Mutational trials of an antibody Fv against an aminomethyltransferase beta-barrel domain-containing protein

The target was an aminomethyltransferase beta-barrel domain-containing protein from Micrococcales.

Target sequence: MGTDTKTNTVTIGTAELLGVNVIVGDHARWCGPAPEGEVDVLAQVRAHGEQYRAKAWAQGEDLHVHLSESIRGVAPGQSVVLYDDTRVIGSATISSTDRIKRKRPCPQGRRPFRTSR

Starting Fv, with VH and VL each numbered sequentially: VH: QVQLQQPGAELVKPGASVKLSCKASGYTFTDYAMHWVKQRPGHGLEWIGEIYPEDGETNYNEKIQKKATLTADKSSSTAFMQLSSLTSEDSAVYYCARAGFQDDLDVWGAGTTVTVSS VL: DILLTQSPAILSVSPGERVSFSCRASQSVDIELHWYQQRTNGSPRLLIKYKRYLASGIPSRFSGSGSGTDFTLSINSVESEDIANYYCQQDDSYPYTFGSGTKLEIK

The predicted pose of the binder on its target:
């Protein structure tokens, strides 16, 4: 926990080090009809990587994915894949990302907001 | 279907108190914060405060804290706002609104019109 | 308190025209700026969250942009159903605040 004496290290930490919780993808592809409105999904960015709880919706050819927690290692050009349980329901190519500040950890039943991964 | 149900109107006398209800349905009540917003004609929208139903934690707009007390009843999935010592300046529409997955106010009640009149 | 100044108070445009609503914050609110529509006798409706993200179910003619202090809501082709008041709101710091609003009228 002695990170206070390393202010310069923490200050030069970039958005990549803090992670993102918003993903916008383009060229969305759906395994059936595009969903109407918001859907609860699991989102995965890398093959064989972790799946994260998210809300997602289609907007034209764009896919919006808003994650319950911040994740690192997300970059434009990668794919985001959406799951309903174990079934793939859609995917897109990541075009942009963002990080929204949270006032309190997300009150998920099993897992609260993760601080670092 | 996420819904917030509010009574349409309350008529109260100056100096009295009123307790406004906001009944939530279609989602897990304790997973999301509930906000309250006041709207007087000609004055726009004013944030009153928020409550986290899971543990009852509240944050108030300091201008309004002496007027409003926020509570939540988990068993009935209902948020409450009590307004005390009412004056004509408290005549307004009062909305409850749920903070969404990411803290934006994504679902709003229809509002309760409070009229403070002799 | 962070003051959100909306200008102008009234926008009057013809159907099909592009319109832009301005919201200026007295200090940076980062991306923590939201836009709401309120039709006469209606409740506020979330349009744009976090500066630029379209809320679920909102038509793509709406868009948002801006910086930490200067934000814009745009409608690229105004329709008659867009007659309403429009409010910005910040949740960067307590107390949360709303702008004074801009009324959209159709000529």
């Amino acid at each position: 926990m002695g990170t206070d004496t390393k202010t310069n290290t923490v200050t030069i930490g970039t958005a990549e080090l803090l992670g993102v919780n918003v993903i916008v993808g383009d060229h969305a592809r759906w395994c059936g009809p595009a969903p109407e409105g918001e859907v609860d999904v699991l989102a995965q960015v890398r093959a064989h990587g972790e799946q994260y709880r998210a809300k997602a919706w289609a907007q034209g050819e764009d896919l919006h994915v808003h994650l319950s927690e911040s994740i690192r290692g997300v970059a434009p050009g990668q794919s985001v894949v959406l799951y309903d349980d174990t079934r793939v329901i859609g995917s897109a190519t990541i075009s942009s990302t963002d990080r929204i500040k949270r006032k309190r950890p997300c009150p998920q039943g099993r897992r609260p907001f993760r601080t670092s991964r | 279907q996420v819904q917030l149900q509010q009574p349409g109107a309350e008529l109260v006398k100056p100096g009295a108190s009123v307790k406004l209800s906001c009944k939530a349905s279609g989602y897990t009540f304790t997973d999301y914060a509930m906000h309250w917003v006041k709207q007087r004609p000609g004055h726009g929208l004013e944030w009153i405060g928020e409550i986290y139903p899971e543990d009852g934690e509240t944050n108030y707009n300091e201008k309004i804290q002496k007027k409003a007390t926020l509570t939540a009843d988990k068993s009935s999935s209902t948020a409450f706002m009590q307004l005390s010592s009412l004056t004509s300046e408290d005549s307004a529409v009062y909305y409850c609104a749920r903070a969404g997955f990411q803290d934006d106010l994504d679902v709003w009640g229809a509002g309760t019109t409070v009229t403070v009149s002799s | 308190d962070i003051l959100l100044t909306q200008s102008p108070a009234i926008l009057s445009v013809s159907p099909g025209e592009r319109v832009s609503f301005s919201c200026r914050a007295s200090q940076s609110v980062d991306i923590e700026l939201h836009w709401y529509q309120q039709r006469t006798n209606g409740s506020p409706r979330l349009l744009i969250k976090y500066k630029r993200y379209l809320a679920s179910g909102i038509p793509s003619r709406f868009s948002g942009s801006g910086s930490g202090t200067d934000f814009t809501l745009s409608i690229n082709s105004v329709e008659s159903e867009d007659i309403a008041n429009y409010y910005c709101q910040q949740d960067d710091s307590y107390p949360y605040t709303f702008g004074s609003g801009t009324k959209l009228e159709i000529k």

All structures and effects on binding described here came from computation rather than experiment.

Trial 1. VH D55I and F101L, with VL D30E and D92E, sharply decreased predicted affinity, and the starting design remained the reference. VH D55 (CDR-H2) had formed a salt bridge with target R104, while VH F101 (CDR-H3) had lain against target K55, L67, S68 and C106. The variant could not be placed reliably on the target. Removing the acid beside R104 may have contributed, but no mutation was isolated.

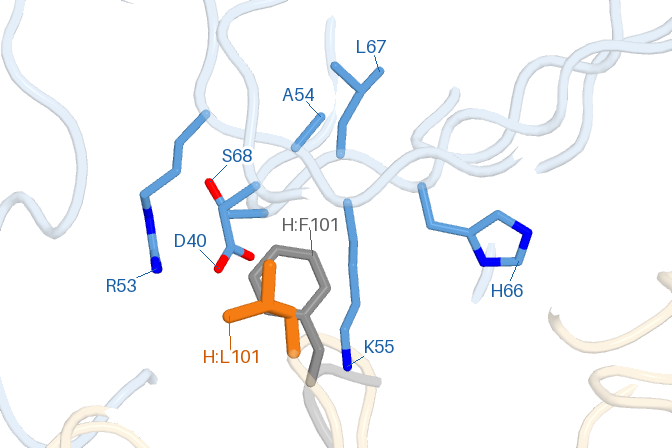
VH F101L near target K55, H66, L67 and S68, with the old side chain gray, the new one orange and target residues blue. Each close-up shows one of several predicted models, with close polar atoms joined by dashes; some don't hold up in repeat predictions, and the text doesn't count them.

Trial 2. VH Q102M and D103E, both in CDR-H3, gave a far better predicted binder, which became the reference. VH M102 gave up the glutamine's hydrogen bond to target H66 but extended its packing to N21 and I100. VH E103, one methylene longer than aspartate, kept the hydrogen bond to the target K103 backbone, added another to the R104 backbone and formed a salt bridge with R102. Broader packing, the longer reach of the acid, or both could explain the gain.

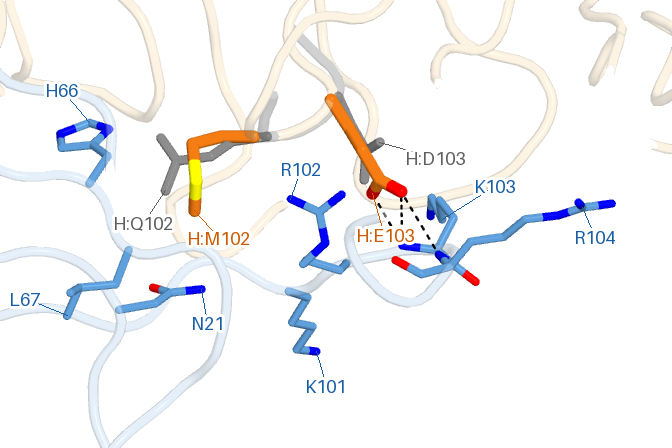
VH Q102M and D103E with target N21, H66, R102, K103 and R104.

Trial 3. With VL I31V (CDR-L1) and Y96R (CDR-L3), the Fv was much less likely to bind, by the model, and the reference was retained. VL I31 had touched target I100 and VL Y96 had rested against target K103, but neither replacement held a stable contact. The Fv shifted, and VH E103 lost its salt bridge to target R102. Repulsion between the new arginine and target K103 was a plausible cause.

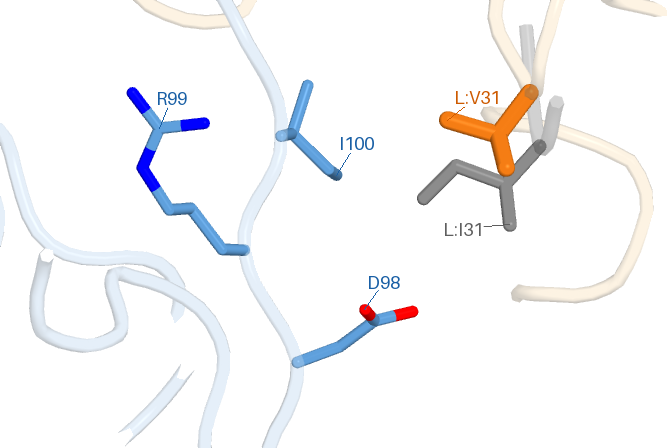
VL I31V beside target D98, R99 and I100.

Trial 4. VH Y32R and F101L, combined with VL Y53V and Y96Q, made a far poorer predicted binder and were discarded. In the reference, VH Y32 (CDR-H1) hydrogen-bonded to target Q108, and VL Y53 (CDR-L2) covered target V22, V24 and D98. No dependable complex emerged for the variant. Replacing four aromatic contact residues together probably removed too much packing surface.

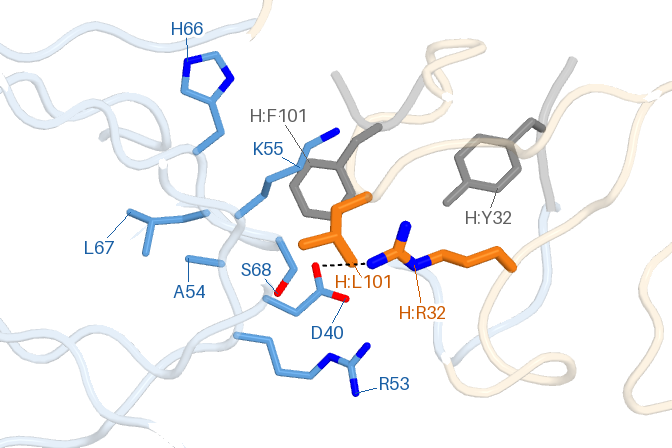
VH F101L and Y32R with target A54, K55, L67 and S68.

Trial 5. VH D55Y alone decreased predicted affinity and was not kept. The aspartate's salt bridge to target R104 disappeared, and the tyrosine found no lasting partner. The bridge between VH E103 and target R102 also broke, although VL E32 gained contact with target K101. This suggested that a negative charge suited this edge of the basic target loop better than a neutral ring.

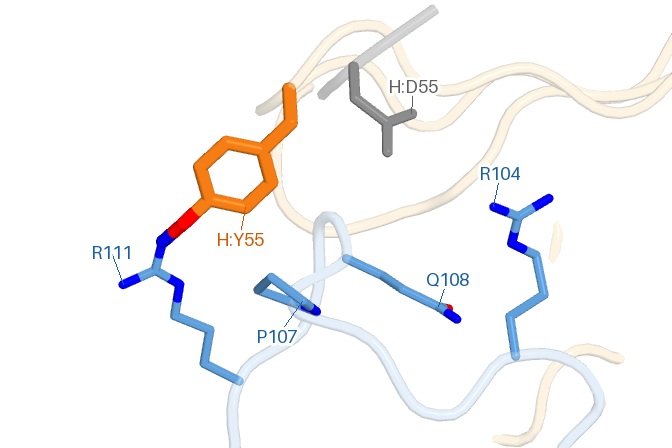
VH D55Y near target R104, P107 and Q108.

Trial 6. VL L54P, in CDR-L2, increased predicted affinity and entered the reference. The leucine had contacted only target Q59, whereas the proline also reached H64 and accepted a hydrogen bond from W57 through its backbone. Nearby, VL S56 met target W57 and the VL I58 backbone bonded to target Q59. Proline restricts the backbone and may have settled this segment against the target strands, outweighing the lost contacts of VL I31 and E32 with target I100 and K101.

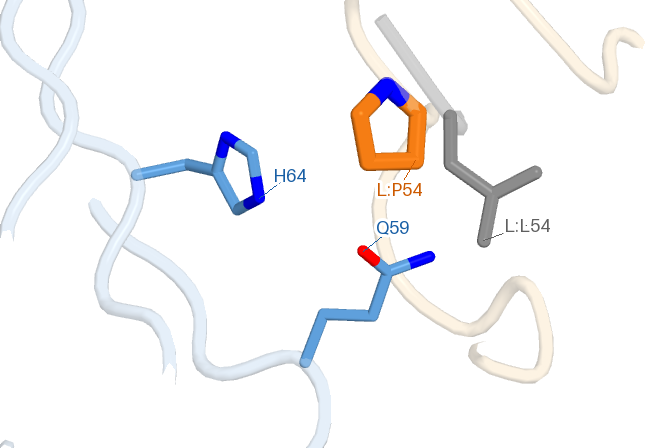
VL L54P with target Q59 and H64.

Trial 7. After VH Y32H and F101E, predicted affinity decreased steeply, so the reference stood. VH H32 lacked the tyrosine's hydrogen bond to target Q108. VH E101 retained only target S68 from a patch that had included K55, H66, L67 and C106, and its backbone no longer bonded to R102. The VH E103 salt bridge was also lost. Despite the neighboring target lysine, this site appeared to favor nonpolar packing over a carboxylate, which is costly to bury.

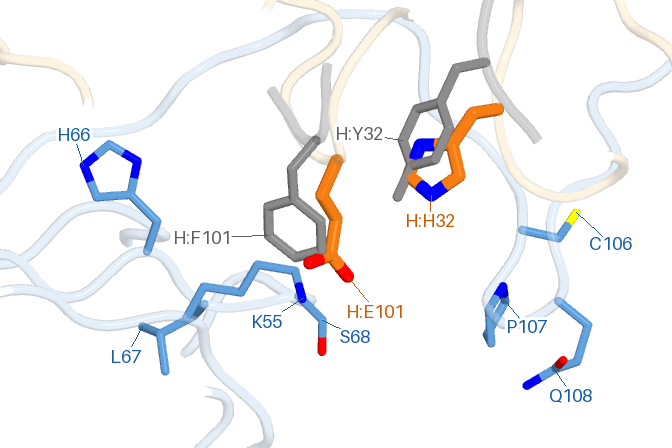
VH F101E and Y32H with target K55, L67, S68 and Q108.

Trial 8. VH F101I, M102L and L105I, with VL I31K, made the Fv more likely to bind, by the model, and all four were carried forward. VH I101 occupied much the same patch as phenylalanine, gaining target A54 and losing C106. VH L102 kept the methionine's partners, and VH position 105 still made no consistent contact. Where isoleucine had only grazed the target, VL K31 formed a salt bridge with D98 and a hydrogen bond to the R99 backbone. Framework residue VL K49 also engaged target H66, although VH D106 came near the similarly charged target E38. The new polar contacts offered a likely explanation, but individual contributions were unresolved.

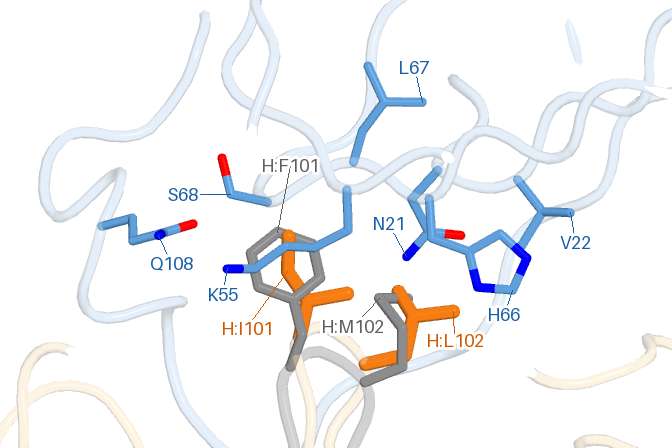
VH F101I and M102L with target N21, K55, H66 and L67.

Trial 9. The reversions VH I101F, L102M and E103D and VL K31I yielded a much poorer predicted binder, leaving the reference in place. Packing at VH 101 and 102 changed little. However, VH D103 no longer reached the target R104 backbone, VL I31 could not make the lysine's bonds to target D98 and R99, and VL K49 left target H66. These polar losses seemed the likelier cause.

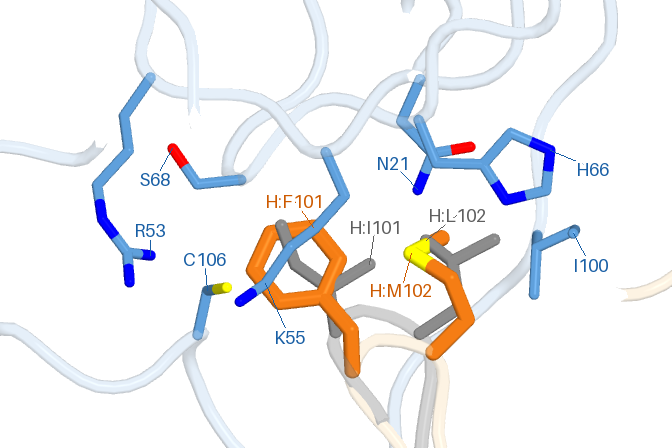
VH I101F and L102M with target N21, K55, H66 and I100.

Trial 10. VH Y32N with VL Y53F, D92E and Y96F left predicted affinity about the same, and the reference was kept. VL F53 still covered target V22, V24 and D98, and VL F96 lay against target K103, although both tyrosine hydrogen bonds were gone. VH N32 and VL E92 had no stable partners. VL R52 gained a salt bridge to target D98, while VH I101 lost its backbone bond to target R102. The two VL hydroxyls thus appeared dispensable, though compensation was possible.

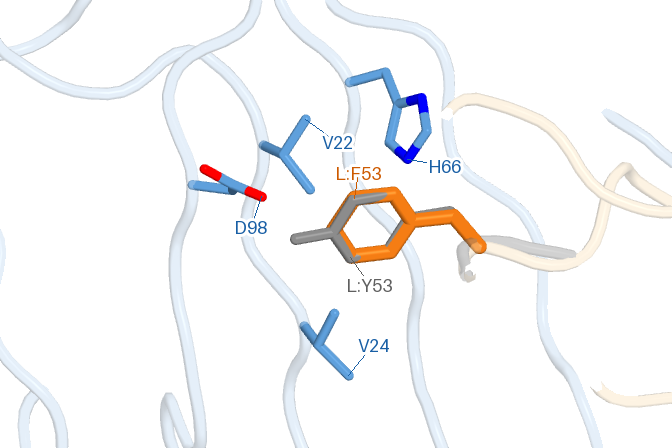
VL Y53F with target V22, V24 and D98.

Trial 11. With VH Y52V, E54M, I101F and E103Q, the Fv was a poorer predicted binder and was set aside. In CDR-H2, VH V52 still touched target R104 but lost the tyrosine's hydrogen bond to K103, while VH position 54 had been marginal already. VH F101 kept its packing without the backbone bond to target R102. VH Q103 preserved both bonds to the target backbone. The lost hydrogen bonds, or the removal of two acids near a basic loop, may have been responsible.

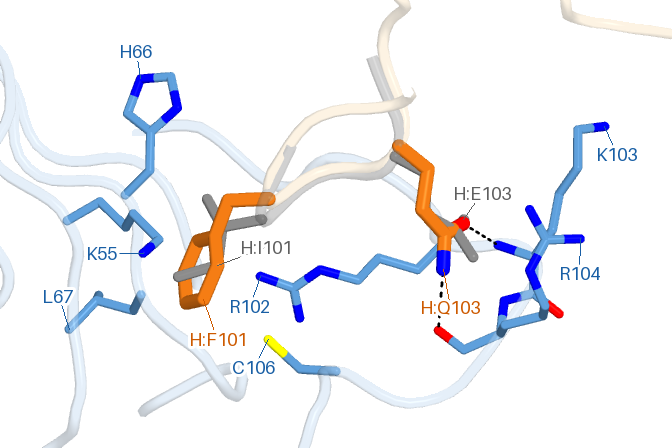
VH I101F and E103Q with target K55, H66, R102, K103 and R104.

Trial 12. VH T30V, in CDR-H1, produced no appreciable change in predicted affinity and was not adopted. The threonine had only brushed target P107, and the similarly sized valine made no persistent contact, consistent with a peripheral position.

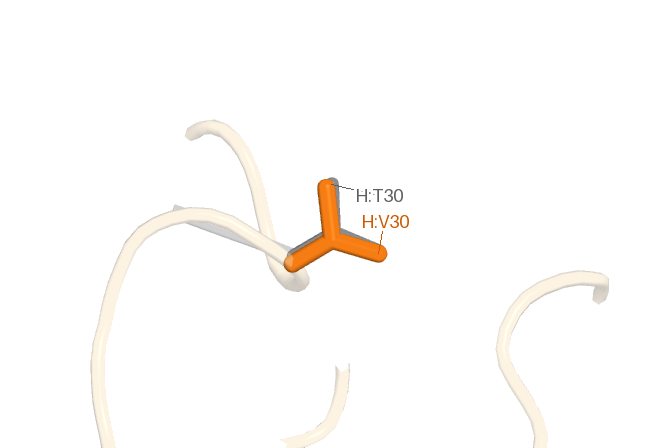
VH T30V, with no target residue near enough to be drawn.

Trial 13. VH I101W and E103Q, with VL Y53M and S93T, greatly decreased predicted affinity, and the reference was unchanged. VH W101 added hydrogen bonds to the backbone of target H66 and L67 but lost A54, while VH L102 lost target N21. VL M53 reached target I100 but gave up V24 and the hydrogen bond to D98. VH Q103 kept the glutamate's contacts, and VL T93 had no regular partner. The contacts did not readily explain so large a decrease, though tryptophan's bulk, the lost charge or the missing VL ring may have mattered.

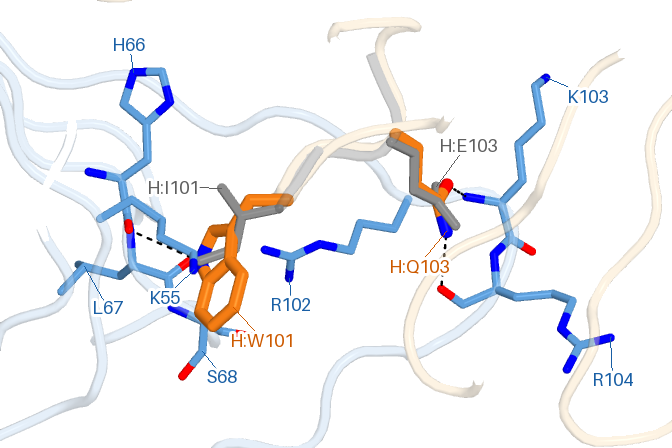
VH I101W and E103Q with target H66, L67, R102, K103 and R104.

Trial 14. VH L102K with VL Y50T, Y53G and Y96K left the Fv far less likely to bind, by the model, and none was retained. VH L102 and VL Y50 (CDR-L2) had both rested on target I100. The variant had no reliable placement, so its contacts were unknown. It probably suffered from losing three rings while introducing one lysine at a packing site and another near target K103.

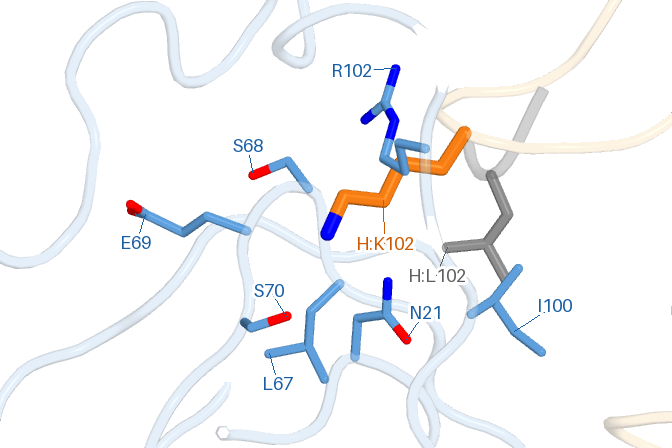
VH L102K, overlaid on the reference pose, near target N21, I100 and R102.

The best design was the reference established in trial 8, a far better predicted binder than the starting Fv. It carried VH F101I, Q102L, D103E and L105I, and VL I31K and L54P.

Final sequence: VH: QVQLQQPGAELVKPGASVKLSCKASGYTFTDYAMHWVKQRPGHGLEWIGEIYPEDGETNYNEKIQKKATLTADKSSSTAFMQLSSLTSEDSAVYYCARAGILEDIDVWGAGTTVTVSS VL: DILLTQSPAILSVSPGERVSFSCRASQSVDKELHWYQQRTNGSPRLLIKYKRYPASGIPSRFSGSGSGTDFTLSINSVESEDIANYYCQQDDSYPYTFGSGTKLEIK

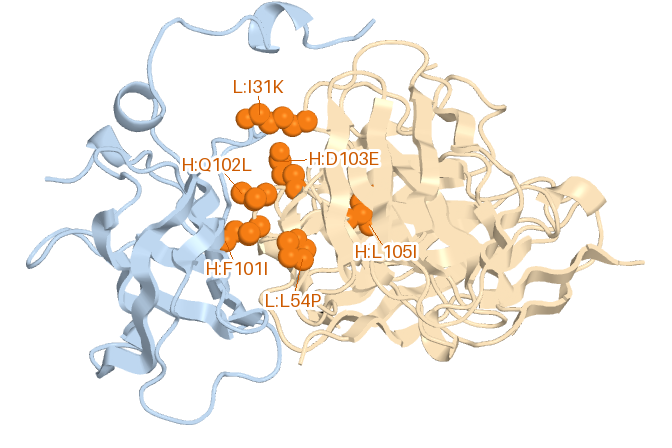
The whole final complex, with the target pale blue, the Fv pale orange and side chains differing from the start as orange spheres.

Overall, the predictions favored nonpolar packing on the target strands combined with acids facing its basic loop. In CDR-H3, this meant hydrophobic residues such as isoleucine at VH 101, against target K55 and H66 to S68, and leucine at VH 102, against target N21, H66 and I100. Target R102 to R104 was best matched by glutamate at VH 103, supported by VH D55, E50, E57 and Y52. In VL, the favored designs had lysine at 31 beside target D98, proline at 54 beside target W57 and Q59, and either tyrosine or phenylalanine at 53 and 96. The predictions disfavored losing the acid at VH 55. On the evidence of combined mutations only, they also disfavored charge at VH 101 or 102, tryptophan at VH 101, a shorter or neutral residue at VH 103, a nonaromatic residue at VL 53 and a basic one at VL 96.